The target is a bacterial DUF4279 domain-containing protein.

Target sequence: MAHWARSKATLRIAGDDLDPEEISRQLGCKPTISQRKGEAIVGHKTGRTRIAQFGMWRLEAAPREPEDIDGQISEILGQLSDDLQVWRTIGQRYEVDLFCGLFMKSGNDGLSLSPGSLYALGVRQIEIGFDIYGPDDEVQRSDADI

Starting minibinder sequence: EEYIPLPAIIFVNGKEYEFKVYHARVVDVGGYKWLRFRAVDVSDPSTQYIVNEPYDGSGDVEVDINV

The two are predicted to dock like this:
């Protein structure tokens, strides 16, 4: 079975009135990164200030190589509340999704999600979305310079 | 398809690296805009990251990656 070279998975919660500390309390976990709408975000290097356009709370799984979206779902949800009423409350107020980034290993790769992963996302009303990137043309060009 | 060429300043474990940015675009998910792109390390093209950050209209993007 062909596997994708790498996968990234991030749970994201977004909303104009999102309070990251309240989301952390409801889910029982600190986020990887969060922001409040209107918050000043100061660049590490440039010192430039940007203004957050919406509230956001996100939790990233460790990257996987090779791909393991099922493992990343289990890692993320295993750190969070399993109380479905909490998830329903959040989903009624905020946008909730799992962002998955995938690097293709070849020009024709397949992906499977387990029934358990699909069930866990579905009962929590978590949308899954994919961002898929083909093989790097610059790496292929380097090989062709022979 | 939206294409946004932009400079990106990318930190991996707190250290700045030079990356090439590919397929940069703004994606609307549920009314919220995200900047998405692929970043390729200039000195090691096999080192790549998928970046998906809240979009604020800025041309400059600073991204912290912890690995």
């Amino acid at each position: 079975m062909a596997h994708w070279a790498r996968s990234k998975a991030t749970l994201r919660i977004a909303g104009d009135d999102l309070d990251p500390e309240e989301i952390s309390r409801q889910l029982g976990c600190k986020p990887t990164i969060s922001q409040r709408k209107g918050e000043a975000i100061v660049g590490h290097k440039t010192g430039r200030t940007r203004i957050a356009q919406f509230g956001m709370w996100r939790l990233e799984a460790a990257p996987r190589e090779p791909e393991d979206i099922d493992g990343q779902i289990s890692e993320i949800l295993g750190q969070l509340s399993d109380d479905l009423q909490v998830w329903r409350t959040i989903g009624q107020r905020y946008e909730v999704d799992l962002f998955c980034g995938l690097f293709m290993k070849s020009g024709n790769d397949g992906l499977s999600l387990s029934p358990g992963s699909l069930y866990a996302l579905g009962v929590r009303q978590i949308e899954i979305g994919f961002d898929i990137y083909g093989p790097d043309d610059e790496v292929q060009r380097s090989d062709a310079d022979i | 398809e939206e294409y946004i060429p932009l400079p990106a300043i990318i930190f991996v474990n707190g250290k700045e690296y030079e990356f090439k940015v590919y397929h940069a675009r703004v994606v609307d998910v549920g009314g919220y805009k995200w900047l998405r792109f692929r970043a390729v390390d200039v000195s090691d093209p096999s080192t790549q990251y998928i970046v998906n950050e809240p979009y604020d209209g800025s041309g400059d993007v600073e991204v912290d990656i912890n690995v």

All structures and binding effects described here are computed predictions, not laboratory measurements.

How does the mutant E53W+D56Y compare with the starting design, the first incumbent?

Predicted affinity falls sharply. The binder's Glu53, on strand 5, and Asp56, in the following loop, form salt bridges with target Arg58 and Arg50, respectively. Bulky, neutral aromatics cannot supply that charge pairing, which may be why the mutant has no reliable placement on the target.

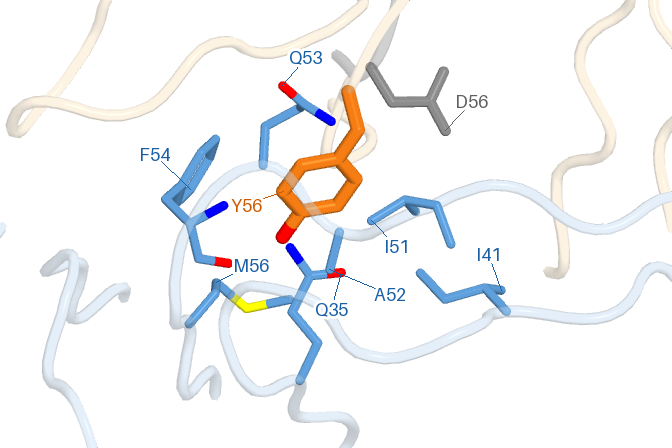
D56Y is overlaid on the incumbent's pose, with the old side chain gray, the new one orange, and target residues including Gln35, Gln53 and Phe54 blue. These views use one predicted model apiece and draw its polar contacts as dashes; only those that persist from model to model count as bonds in the text.

What happens with Q48N+E53V, both on strand 5?

The mutant is far less likely to bind, by the model. The incumbent's Gln48 lies against target Phe103 and makes a backbone hydrogen bond to target Arg6. Asparagine is shorter, and valine removes the charge facing target Arg58. Either could matter, but the modelled complex is too uncertain to tell.

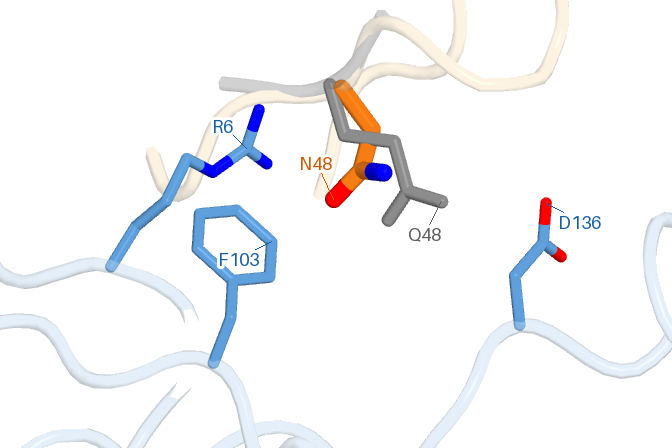
Q48N is overlaid on the incumbent's pose near target Arg6, Phe103 and Asp136.

What does G30R+N52D do?

Predicted affinity rises, and this mutant becomes the incumbent. Where a loop glycine only grazes target Glu95, Arg30 forms salt bridges with target Glu95, Asp97 and Glu127. On strand 5, Asp52 turns a hydrogen bond with target Arg12 into a salt bridge. Both replacements complement nearby charges, so neither can take sole credit.

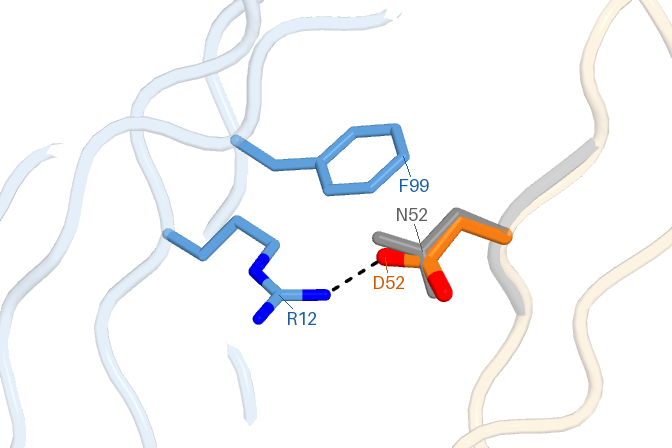
N52D is shown beside target Arg12 and Phe99.

How does W34I+I50K fare?

Predicted affinity drops steeply, and no dependable binding arrangement emerges. The incumbent's Trp34, on strand 4, covers target Arg12, Phe54 and Met56, while its Ile50, on strand 5, nestles among target Phe99, Gly101, Leu102, Phe103 and Tyr133. Shrinking the first probably sacrifices packing, and lysine would bring a charge into a largely nonpolar patch.

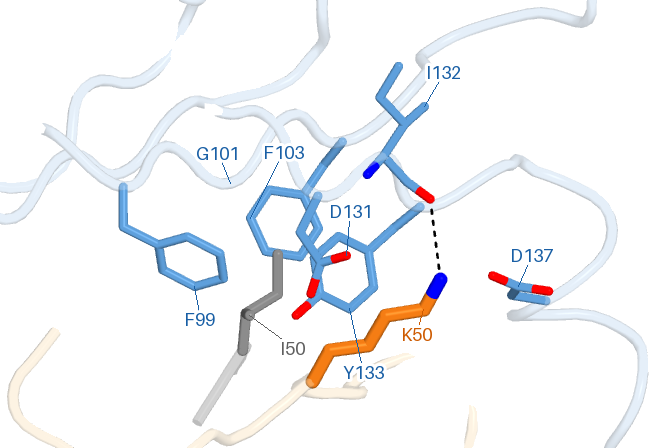
I50K appears with target residues including Phe99, Phe103 and Tyr133.

What follows from Q48E+E53D?

By the model, binding becomes less likely. Glu48 still rests on target Phe103 but loses the backbone hydrogen bond to target Arg6, and binder Ile50 loses touch with target Leu102. The shorter Asp53 retains the salt bridge to target Arg58. Together, the replacements may seat strand 5 less snugly.

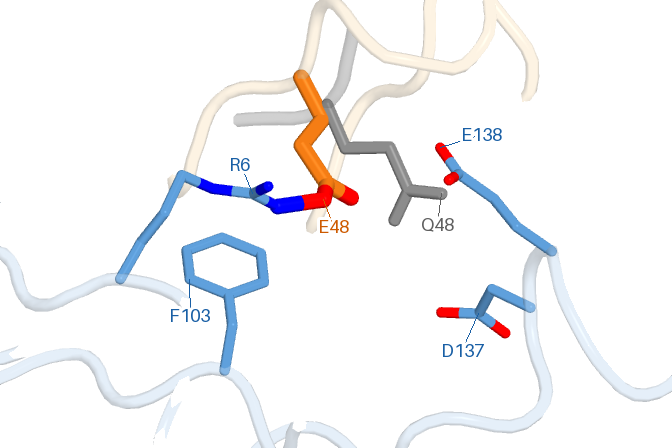
Q48E is drawn with target Arg6, Phe103, Asp137 and Glu138.

What is the effect of D64Y, on strand 6?

Predicted affinity is essentially unchanged, so the incumbent stays. Aspartate hydrogen-bonds to target His44, whereas tyrosine bonds to that residue's backbone and leans against it. Binder Phe11 meanwhile loses its contact with the same histidine, suggesting an even trade.

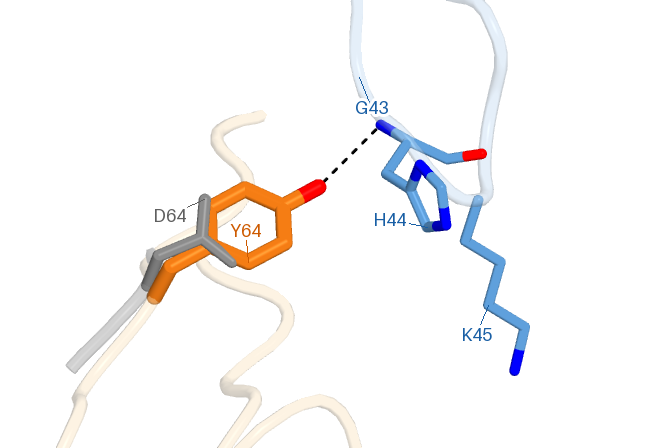
D64Y is shown by target Gly43, His44 and Lys45.

Where does F37Y+E53D+E62Q stand?

This mutant is less likely to bind, by the model. On strand 6, the incumbent's Glu62 hydrogen-bonds to the backbone of target His44, Lys45 and Thr46, whereas Gln62 merely rests against that threonine. Binder position 37 still only brushes target Tyr133, and Asp53 keeps its salt bridge. The lost hydrogen bonds are a plausible cause, although E62Q is not tested alone.

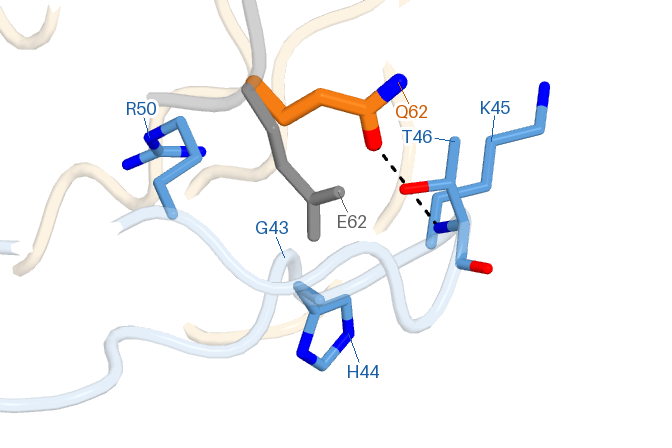
E62Q appears with target residues including His44, Lys45 and Thr46.

What comes of P54F, on strand 5?

Predicted affinity falls. Proline sits against target Gln35, Phe54 and Met56. Phenylalanine gives up the methionine but reaches further, to target Ile41 and Arg50 through Gln53. Elsewhere, binder Ile50 and Asp56 lose packing with target Leu102 and Arg50, respectively. The larger ring may gain its contacts at the expense of the surrounding fit.

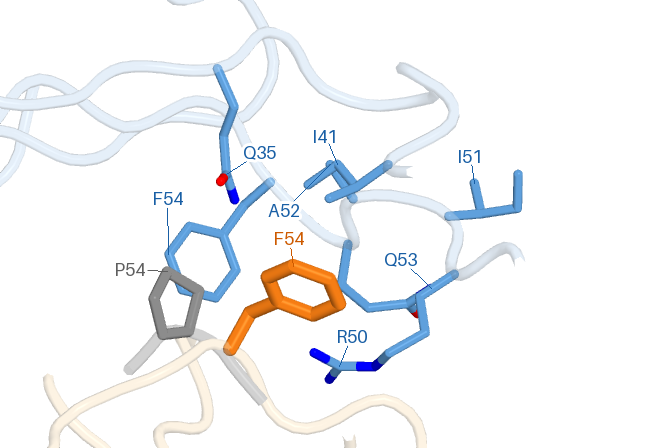
P54F is shown among target residues including Gln35, Ile41, Arg50 and Phe54.

How does the binder respond to W34D+P45T+Q48I?

It becomes much less likely to bind, by the model, and its position on the target is uncertain. Aspartate cannot reproduce tryptophan's broad contact with target Phe54 and Met56. Binder Pro45, in a loop, has no lasting target contact, but replacing Gln48 beside target Phe103 may also contribute.

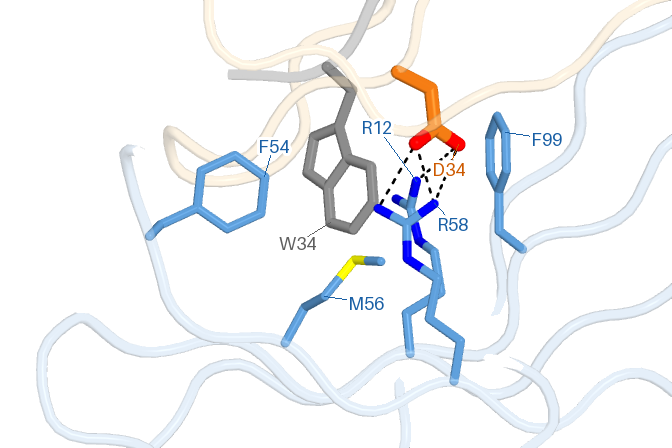
W34D is drawn with target residues including Arg12, Phe54 and Met56.

What does H23V+D52V bring?

Predicted affinity declines. Val52 keeps the backbone hydrogen bond to target Arg58 and the contact with target Phe99, but cannot form the salt bridge to target Arg12. In a binder loop, Val23 loses histidine's contact with target Tyr133, and binder Arg25 lets go of target Asp131 and Tyr133. A new salt bridge from binder Arg36 to target Asp131 apparently cannot compensate.

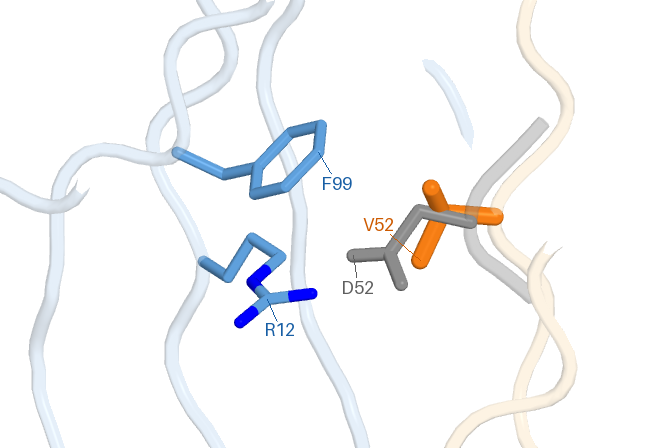
D52V appears next to target Arg12 and Phe99.

How does D56T compare?

Predicted affinity holds about steady, and the replacement is not kept. Threonine still touches target Arg50 but forms no salt bridge. That bridge therefore seems dispensable, so the large loss with E53W+D56Y more likely reflects the replacement of Glu53 or the bulk of tyrosine.

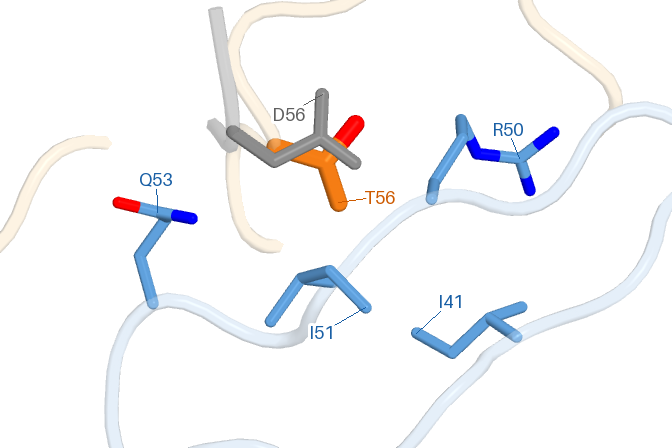
D56T is shown with target Ile41, Arg50, Ile51 and Gln53.

What happens with R36Y, on strand 4?

The mutant is more likely to bind, by the model, and takes over as incumbent. Binder Arg36 holds a positive charge near target Arg12. Tyrosine hydrogen-bonds to that arginine instead and preserves packing against target Phe99 and Asp131. Binder Asp52 also gains salt bridges to target Lys8 and Arg58, and binder Arg38 bonds to the backbone of target Gly134. Relief of charge repulsion is a likely explanation.

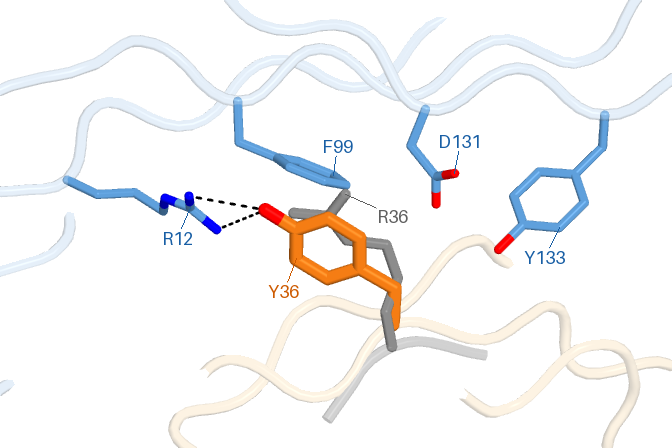
R36Y is drawn among target Arg12, Phe99, Asp131 and Tyr133.

What is the result of I50V+E62R?

Predicted affinity goes down. The smaller Val50 keeps most of isoleucine's contacts but no longer reaches target Leu102. Arg62 abandons glutamate's hydrogen bonds to the target's His44 to Thr46 loop and places a positive charge near target Arg48. Looser packing, lost bonds and repulsion could all contribute.

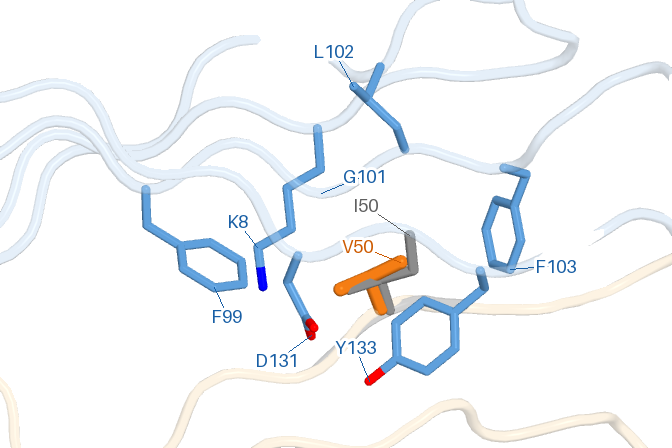
I50V appears with target residues including Phe99, Leu102, Phe103 and Tyr133.

How does I9V, on strand 1, fare?

The model finds binding about equally likely, and the incumbent remains. Both side chains lie against target Lys45, so isoleucine's extra carbon seems to add little.

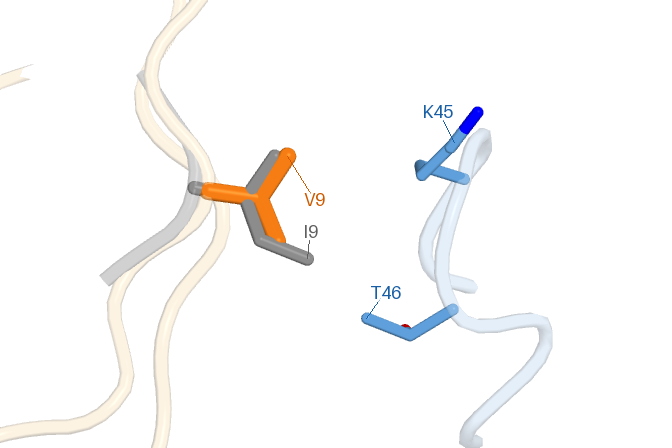
I9V is shown near target Lys45 and Thr46.

What does P7D+K20E+D41K do?

Predicted affinity rises, making this mutant the incumbent. These positions, on strands 1, 2 and 4, have no persistent contact with the target before or after replacement, so the contacts do not explain the gain.

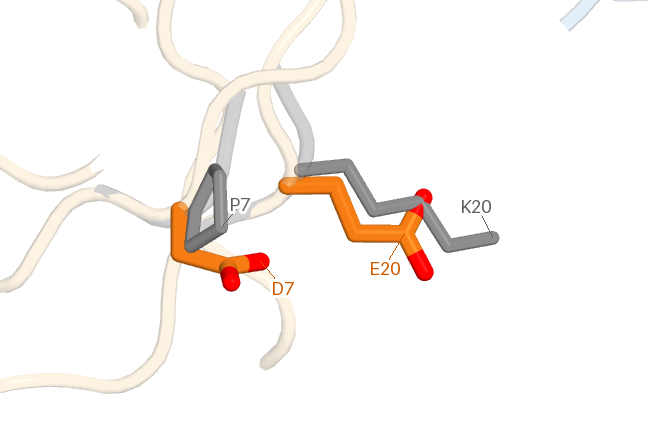
K20E and P7D are shown with no target residue close enough to draw.

What follows from K33L+Y49F+V51I?

Predicted affinity stays roughly level, and the replacements are not carried forward. Old and new residues alike, on strands 4 and 5, only skim target Phe54, Phe103 and Lys8, respectively, which may explain the tolerance.

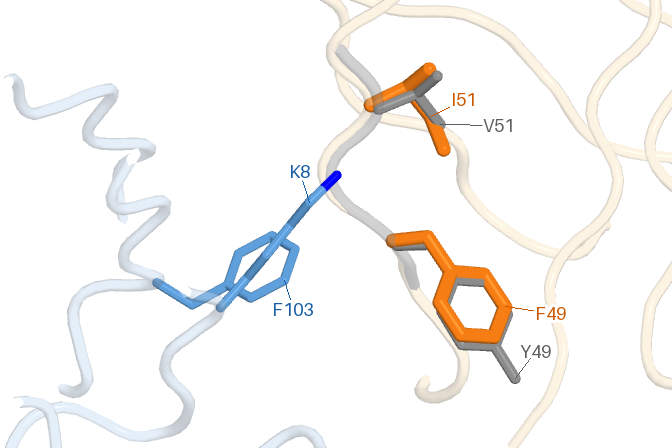
Y49F and V51I appear with target Lys8 and Phe103.

The best design overall carries P7D+K20E+G30R+R36Y+D41K+N52D, and its predicted affinity is far above that of the start.

Final sequence: EEYIPLDAIIFVNGKEYEFEVYHARVVDVRGYKWLYFRAVKVSDPSTQYIVDEPYDGSGDVEVDINV

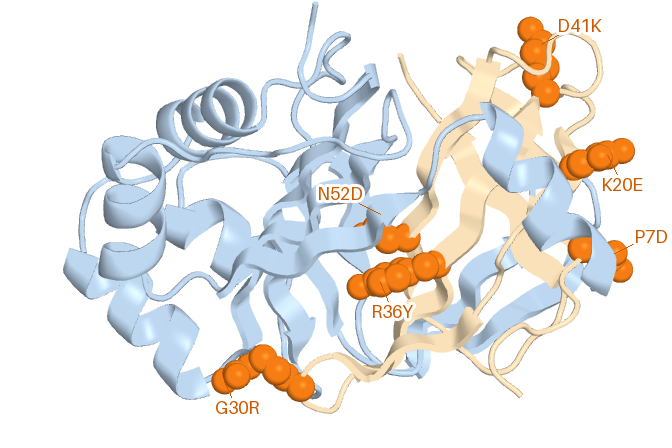
The whole final complex shows the target in pale blue and the binder in pale orange, with side chains that differ from the start as orange spheres.

The predictions favor a binder whose strands 4 and 5 cover the target's nonpolar patches: a broad aromatic Trp34 and compact Pro54 against target Phe54 and Met56, and a hydrophobic Ile50 against target Phe99, Phe103 and Tyr133, with the binder's neutral Gln48 alongside. Near target Arg12, they prefer an uncharged, hydrogen-bonding tyrosine at binder position 36, the one gain traced to a single replacement.

Around this core, they favor complementary polar groups: binder Asp52 and Glu53 facing the target's Lys8, Arg12 and Arg58 cluster, binder Arg30 facing target Glu95 and Glu127, and binder Glu62 holding the target's His44 to Thr46 loop. Most of these preferences are inferred from combined replacements. Binder positions 9, 56 and 64 tolerate some variation. The predictions argue against a positive charge at 36 or extra bulk at 54 and, less certainly, against shrinking Trp34, putting a charge at 50, or removing the acids at 52, 53 and 62.